How a nanobody meets a greasy patch with charges at its edge

A binder for this site has to solve two problems at once. Much of the target's surface here is apolar: P22, V23, A24, I26, P31, A32, I33, A85 and A86 offer little beyond carbon to press against. Yet charged R79 and E81 sit among them, S34 is polar, and the backbone offers hydrogen-bonding groups of its own. A good partner must cover the greasy parts snugly without leaving polar groups stranded.

The target is a head-tail joining protein from Nitratidesulfovibrio, possibly only one domain of it. Proteins of this family help connect the head of a phage to its tail.

Target sequence: MNLRDRVRADSARIFASPFAVPVAFIPCDGPAISVRGIWREGEQLVDAGDYLQVSSAAISLTVRRADLGHRLPVIGEDRVEFEGAAYTVADVQPKHPDLWEIRLHRRQA

The binder is a nanobody, a single antibody domain that reaches its target mainly through three loops, CDR1 to CDR3. Its residues are numbered sequentially along the chain.

Starting binder sequence: EVQLVESGGGLVQAGGSLRLSCVASGITISTRVMAWYRQPPGNERDWVATIALSYTNYADSVKGRFTVSRDNAKNTLYLQMNSLEPEDTATYYCWDHLENIWGQGTLVTVSS

The two are predicted to dock like this:
């Protein structure tokens, strides 16, 4: 088993575990996809001119690229729903070759 | 136990309209991501429409003709189908994302 196979096997175990949560990923151009992802919330400091301010919750969803058919999430168009709340894709961080780290903005009802 | 039950299918002439219903039990649909799919005879199941908290979207083949909606008081998902074409002939299924369950399906036949 090569390194790539071991990383893939570890990813499958993590995303099947209780640390991954079920979310609806809603592409702008196709059907909603049930995926399990790592959901994180925190605070984000935003540079407002010469000062830092706490502007919003920093919300990210990490999913396997394969679970989205290796489709790049479309910023501003794709949506996520989780626990009765709706989100828009705000950014995508491609730091790991097998994962999308997706930054989300919560939508108002 | 969670169940989805489709109804409202039948035989209709091209150009006609039908409204399908999907009654849910065991879940509350008001905040759920749900969808309609259809399976034409001898073919794979195709996506038709998605409804989410404040968002709907449609397959290109049905845009402008079909409308998905829900009545939260009746816990029922609807698909209004207008300007039906013979190519819309299929068994229609509703789907719930969170439970990943399907209904039994309801047959729509559109005659030319």
């Amino acid at each position: 088993m090569n390194l790539r196979d071991r990383v893939r096997a570890d990813s499958a175990r993590i995303f099947a575990s209780p640390f991954a949560v079920p979310v609806a990923f809603i592409p702008c151009d196709g059907p909603a996809i049930s995926v399990r992802g790592i959901w994180r919330e925190g605070e984000q400091l935003v540079d407002a001119g010469d000062y830092l301010q706490v502007s919003s919750a920093a919300i990210s969803l990490t999913v396997r690229r394969a679970d989205l058919g290796h489709r790049l999430p479309v910023i501003g168009e794709d949506r996520v729903e989780f626990e009765g709340a709706a989100y828009t894709v705000a950014d995508v961080q491609p730091k790991h070759p097998d994962l999308w780290e997706i930054r989300l903005h919560r939508r108002q009802a | 136990e969670v169940q989805l039950v489709e109804s409202g299918g039948g035989l209709v002439q091209a150009g006609g309209s039908l409204r399908l219903s999907c009654v849910a039990s065991g879940i509350t649909i008001s905040t759920r991501v749900m969808a309609w799919y259809r399976q034409p005879p001898g073919n794979e199941r195709d996506w038709v429409a998605t409804i989410a908290l404040s968002y709907t979207n449609y397959a290109d083949s049905v845009k402008g003709r079909f409308t998905v909606s829900r009545d939260n008081a009746k816990n029922t998902l609807y698909l209004q189908m207008n300007s039906l074409e013979p190519e819309d002939t299929a068994t229609y299924y509703c789907w719930d994302h969170l439970e990943n369950i399907w209904g039994q399906g309801t047959l729509v036949t559109v005659s030319s």

Nothing here has been tested at the bench: the structures and the binding outcomes alike are computed.

In the starting model, the binder's V33 in CDR1 packs against target A24 and E81, and framework W47 covers G30 and P31. In CDR2, L53 lies against A85 and A86 while its backbone hydrogen-bonds to E81, Y55 covers I26 and R79, and the N57 side chain hydrogen-bonds to the backbone of C28. In CDR3, H97 reaches V23, A24 and S34, and L98 rests on P22. Each design below changes one or two binder residues in the reference, which is the best version so far.

What happens if the histidine in the middle of CDR3 becomes isoleucine, H97I? The design is predicted to bind better, and it becomes the reference. H97 hydrogen-bonds to the backbone of target V23 and to S34, and packs on V23, A24 and S34. I97 gives up those hydrogen bonds and packs on A24, A32 and I33 instead. Nearby, L98 now also touches V23 and S34, and L53 packs on E81. A likely reason is that an apolar side chain suits these apolar neighbors better than a polar one.

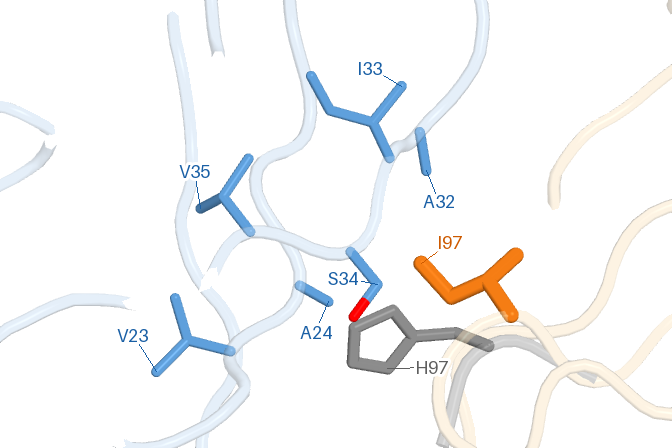
Close-up of H97I, with the old side chain gray, the new one orange, and target residues including A24, A32, I33 and S34 blue. Throughout, dashed lines are the polar contacts of just the one model drawn; only those that persist from model to model count as bonds in the text.

Binder A52, in CDR2, sits close to target I26 and E81 but makes only slight contact with them. Would a small hydroxyl help, as in A52S? The modelled interface deteriorates, and the reference stays as it is. This is instructive, because S52 does form a hydrogen bond to E81. One added hydrogen bond evidently does not guarantee a better prediction; perhaps even a slightly larger, more polar side chain is unwelcome here.

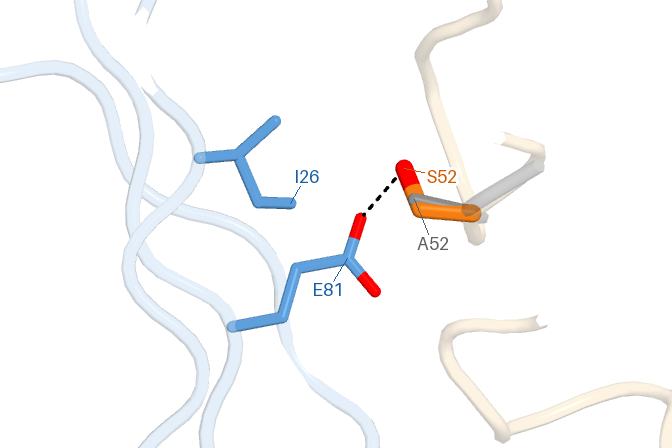
Close-up of A52S beside target residues I26 and E81.

Now consider two replacements together: A52V, which enlarges that same CDR2 position, and L98T, which puts a shorter, partly polar side chain in CDR3. How does the pair fare? It is predicted to bind far worse, so neither replacement is kept. In the reference, L98 packs on target P22, V23 and S34, while A52 only grazes I26 and E81. For the new pair the model settles on no reliable placement, so there are no new contacts to read. Lost apolar cover from L98 may contribute, but this design cannot divide the blame.

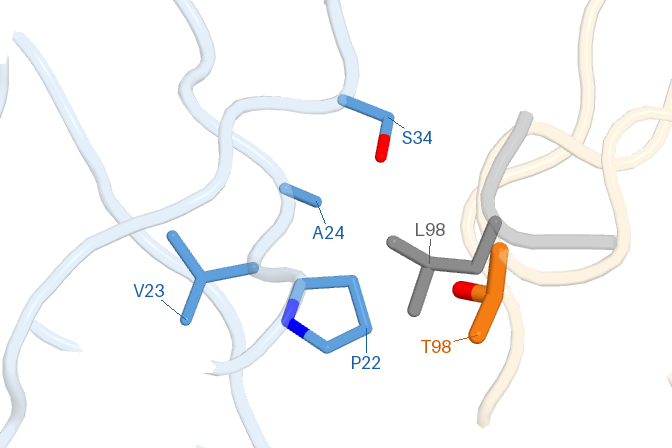
Close-up of L98T laid onto the earlier design's pose, with target residues P22, V23, A24 and S34.

What about changing two neighbors in CDR2, with L53Y adding an aromatic ring and S54G removing a side chain? Together they are predicted to diminish binding severely, and the reference is unchanged. L53 packs on target E81, G84, A85 and A86 and hydrogen-bonds to E81 through its backbone; S54 lies near R79, E81 and R107 with little real contact. The altered pair has no dependable modelled pose. The bulkier tyrosine may fit poorly against the small alanines, though the glycine could matter just as much.

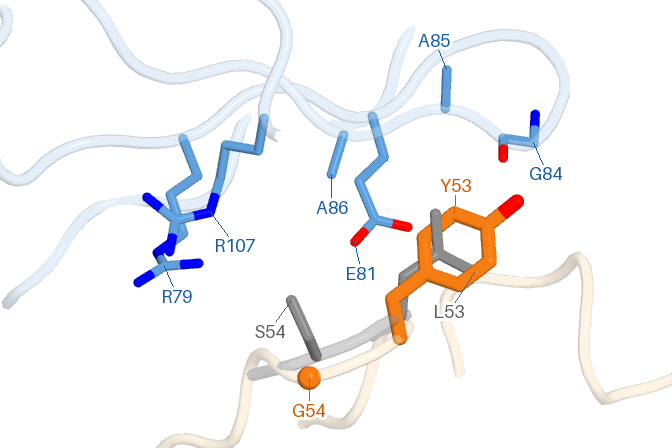
Close-up of L53Y and S54G laid onto the earlier design's pose, with target residues including R79, E81, A85 and A86.

Suppose S54 alone changes, to alanine: S54A. Does so small a trim matter? The prediction is that this design binds far worse, and it is set aside. S54 makes only glancing contact with target R79, E81 and R107, and A54 keeps just a light touch on R79. Losing a polar hydroxyl near charged residues could be part of the cause, but contacts this faint do not account for so large a drop.

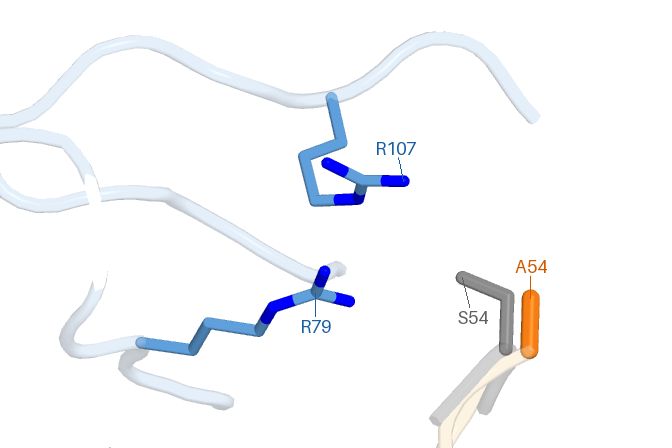
Close-up of S54A near target residues R79 and R107.

At the start of CDR3, binder W95 brushes target A32. What if this large aromatic residue becomes the much smaller valine, W95V? This design is predicted to bind better and becomes the new reference, now carrying both I97 and V95. The contacts do not say why: W95 contributes little, and V95 has no lasting contact with the target at all. An effect within the binder's own loop is possible, but the model's contacts cannot confirm it.

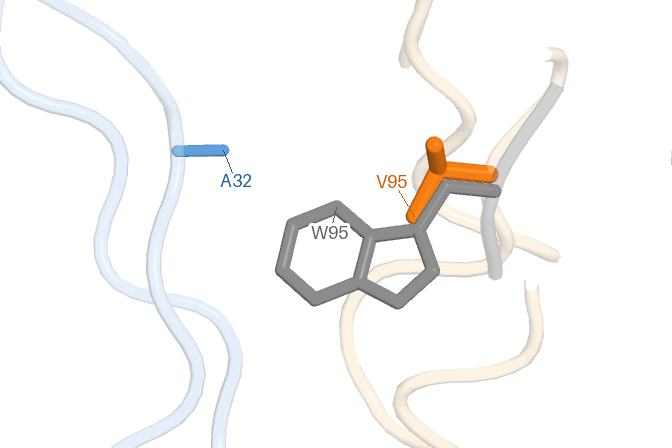
Close-up of W95V near target residue A32.

Next come two replacements in different loops: V33I, one carbon larger in CDR1, and L53S, smaller and polar in CDR2. Can the first offset the second? The modelled interface deteriorates badly, and both are dropped. V33 packs on target A24, I26 and E81; L53 covers E81, A85 and A86 and makes its backbone hydrogen bond to E81. The new pair gives no trustworthy pose. Swapping leucine for polar serine probably costs apolar cover, but the share due to V33I remains unknown.

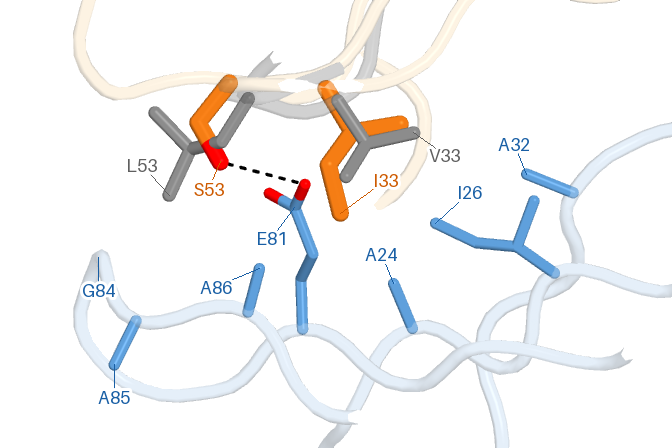
Close-up of V33I and L53S, with target residues including A24, I26, E81, A85 and A86.

Are aromatic rings the answer? One design combines Y55F, which only strips a hydroxyl from CDR2, with L98F, which puts a ring in CDR3. It is predicted to bind far worse, and the reference holds. Y55 packs on target I26 and R79, and L98 packs on P22, V23 and A24; with both changed, the model finds no convincing arrangement. The rigid ring at 98 may suit the space less well than flexible leucine, yet the missing hydroxyl at 55 cannot be ruled out.

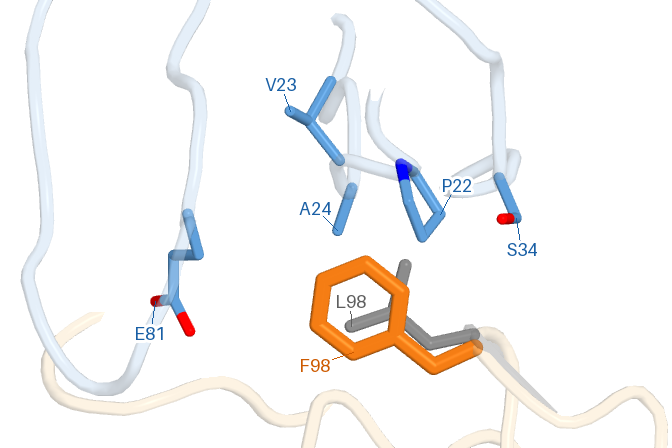
Close-up of L98F, with target residues including P22, V23, A24 and S34.

The N57 side chain, in CDR2, hydrogen-bonds to the backbone of target C28. What if a large indole takes its place, N57W? Binding is predicted to fall far below that of the reference, which therefore stays. No confident position emerges for W57, so its contacts cannot be described. The plainest inference is that tryptophan is much bulkier than asparagine and cannot stand in for its amide.

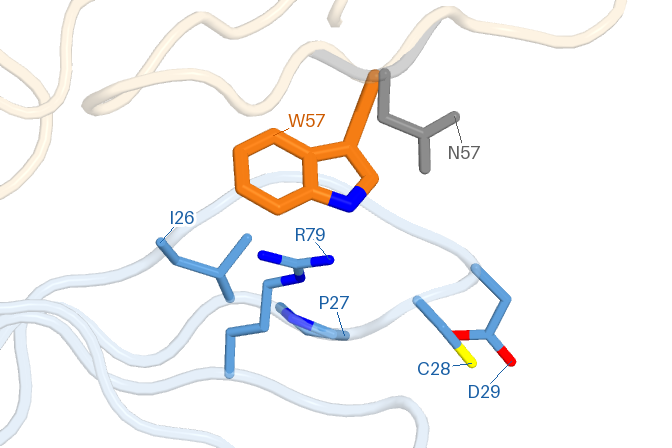
Close-up of N57W laid onto the earlier design's pose, with target residues including I26, C28 and R79.

Position 52 returns, this time with valine alone: A52V. Is it harmless without a partner? No: by itself it is predicted to make binding far worse, and A52 remains. The alanine barely meets target I26 and E81, and the valine version has no reliable pose. Extra bulk is a reasonable suspect. This also shows that A52V could account for much of the earlier loss alongside L98T, leaving the threonine's own effect open.

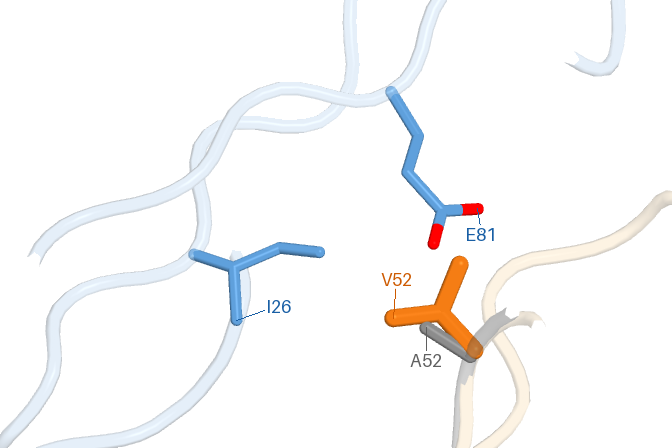
Close-up of A52V laid onto the earlier design's pose, with target residues I26 and E81.

Could a long, charged side chain serve at the tip of CDR3, as in L98R? This design is predicted to bind worse, and L98 is retained. Leucine packs on target P22, V23 and A24. R98 keeps only P22, though its backbone gains a hydrogen bond to S34. The likely cost is placing a positive charge where the neighbors are mostly apolar.

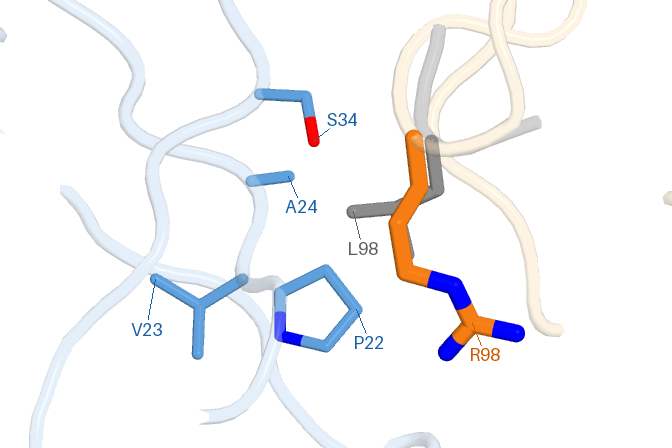
Close-up of L98R with target residues P22, V23, A24 and S34.

What does asparagine do at position 52, offering a polar amide near E81 through A52N? It is predicted to diminish binding greatly, so the reference is again unchanged. A52's slight contacts with target I26 and E81 give way to no settled pose. Serine, valine and asparagine differ in polarity, but all are larger than alanine, which suggests that size matters here.

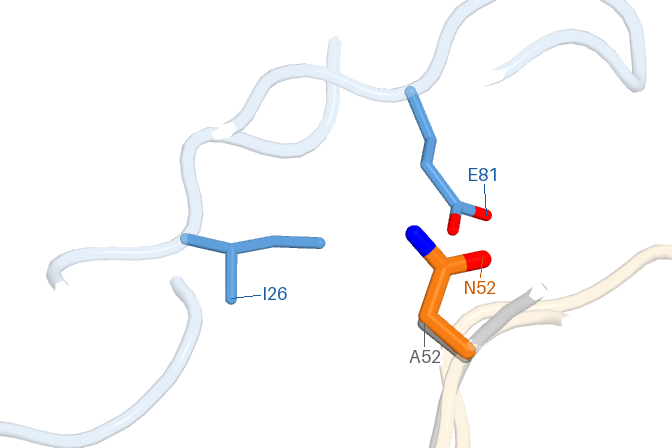
Close-up of A52N laid onto the earlier design's pose, with target residues I26 and E81.

If an apolar side chain suits position 97, would a larger, aromatic one do more, as in I97F? The design is predicted to bind far worse, and I97 stays. Isoleucine packs on target A32 and I33; phenylalanine yields no pose the model trusts. The ring is probably too large or too flat for this spot, so being apolar is not enough.

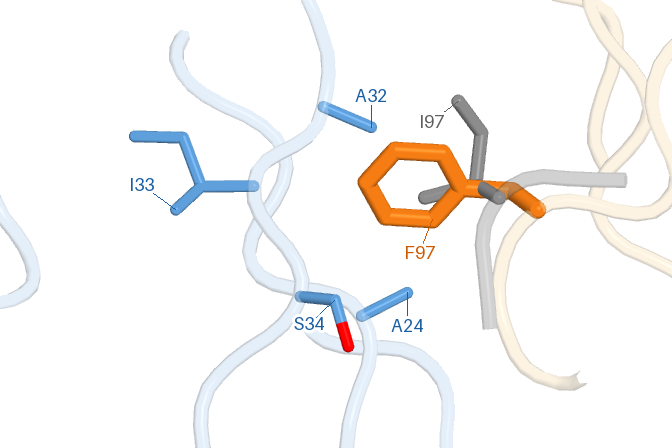
Close-up of I97F with target residues A24, A32, I33 and S34.

Now two gentle changes in CDR3: I97V trims one carbon, and L98M trades a branched side chain for a longer, flexible one. What do they do together? The modelled interface improves, and both enter the reference. V97 still packs on target A32 and I33, while M98 keeps P22, V23 and A24 and adds S34. Elsewhere, the binder's V33 loses its packing on I26. The wider reach of methionine may help, but the two replacements are not separated, so neither earns the credit alone.

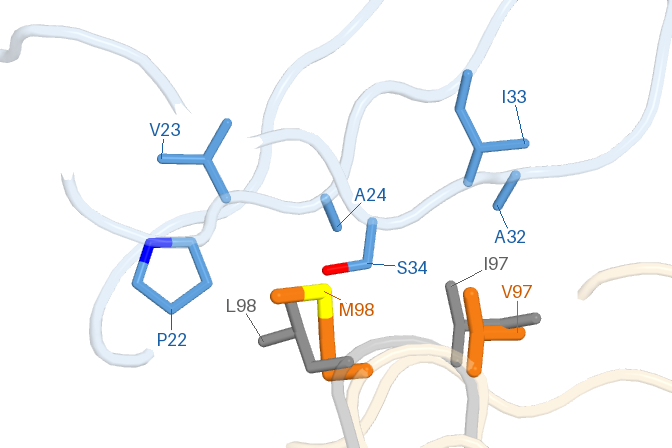
Close-up of L98M and I97V, with target residues including P22, V23, A32, I33 and S34.

T50, at the start of CDR2, only skims target P31 and A32. Can its side chain be removed altogether, T50G? Binding is predicted to be far worse, and T50 is kept. The glycine version has no confident pose. Glycine has no side chain and makes a chain more flexible, which may unsettle the loop; the slight contacts of T50 do not by themselves explain the size of the loss.

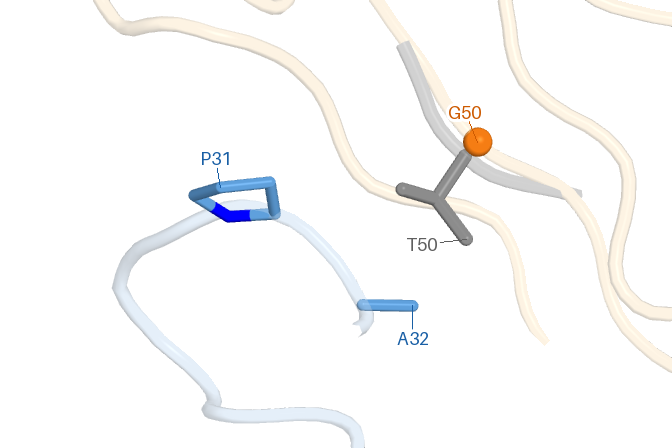
Close-up of T50G laid onto the earlier design's pose, with target residues P31 and A32.

What if L53 becomes its isomer, L53I? Predicted binding is about the same, so the reference keeps its leucine. I53 retains the backbone hydrogen bond to target E81 and still packs on E81, G84 and A85, losing only A86. The two side chains have the same atoms and similar greasiness, which fits the near tie.

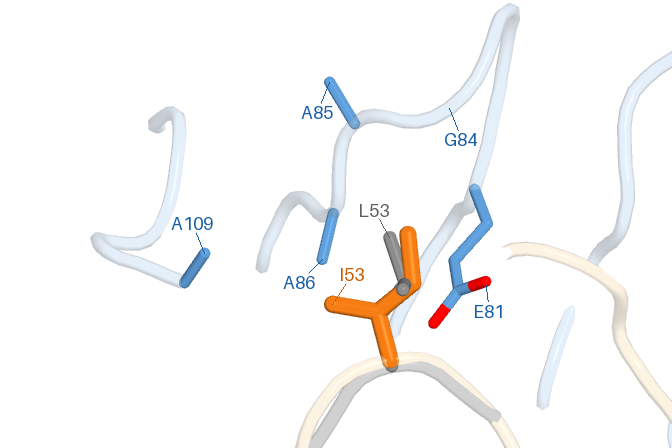
Close-up of L53I with target residues including E81, G84, A85 and A86.

Finally, should M98 give way to tyrosine, M98Y? This design is predicted to bind far worse and is not adopted. M98 packs on target P22, V23, A24 and S34. Y98 keeps none of that packing, and what remains is a backbone hydrogen bond to S34. A bulky ring with a polar tip seems a poor substitute for methionine's flexible apolar chain.

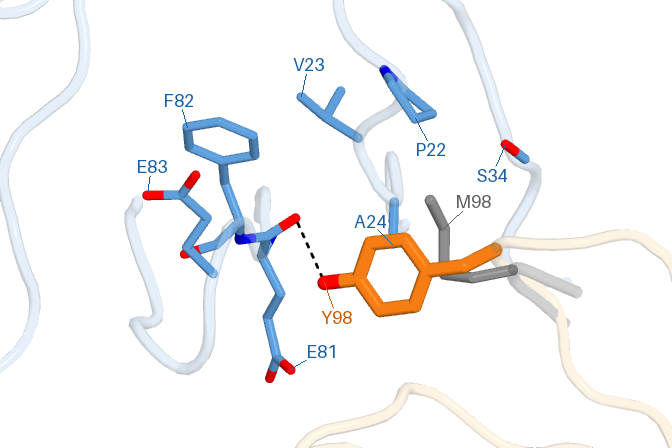
Close-up of M98Y, with target residues including P22, V23, A24, S34 and E81.

The best design is therefore the one carrying W95V, H97V (reached by way of isoleucine) and L98M.

Final binder sequence: EVQLVESGGGLVQAGGSLRLSCVASGITISTRVMAWYRQPPGNERDWVATIALSYTNYADSVKGRFTVSRDNAKNTLYLQMNSLEPEDTATYYCVDVMENIWGQGTLVTVSS

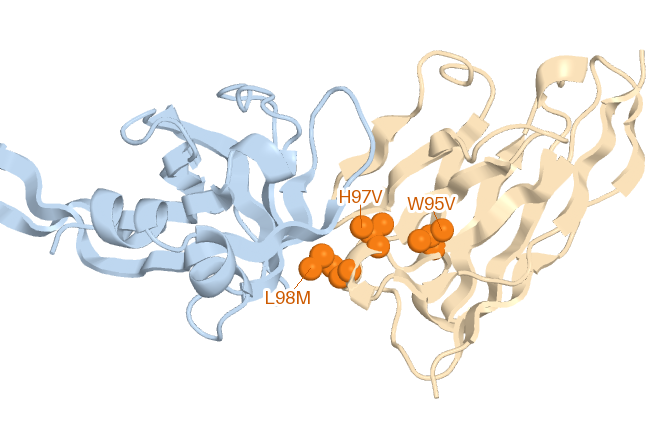
The whole final complex, with the target pale blue, the binder pale orange, and the side chains that differ from the start shown as orange spheres.

It is predicted to bind far better than the starting design, with a confidently modelled interface. What, then, do the predictions favor against this target? At 97 they favor a compact, branched apolar side chain that packs on target A32 and I33: isoleucine improves on histidine, valine does well alongside L98M, and phenylalanine fails. At 98 they favor a flexible apolar chain over P22, V23 and A24. Leucine and methionine both serve, arginine and tyrosine do not, and threonine and phenylalanine were tried only in company.

In CDR2, A52 is best left small, even though serine can hydrogen-bond to E81. L53 or I53 can cover the E81 and A85 region. N57 should keep its hydrogen bond to the C28 backbone rather than give way to tryptophan. T50 and S54 also deserve caution, since T50G and S54A both cost dearly despite faint contacts. V33, W47 and Y55 pack on the target in the final model, but W47 is never varied and the other two change only in pairs, so their individual needs remain uncertain. At 95, valine is favored over tryptophan, for reasons the contacts do not reveal.

Above all, avoid adding bulk or charge simply to gain a contact: here the predictions reward a close apolar fit, with the few existing hydrogen bonds left in place.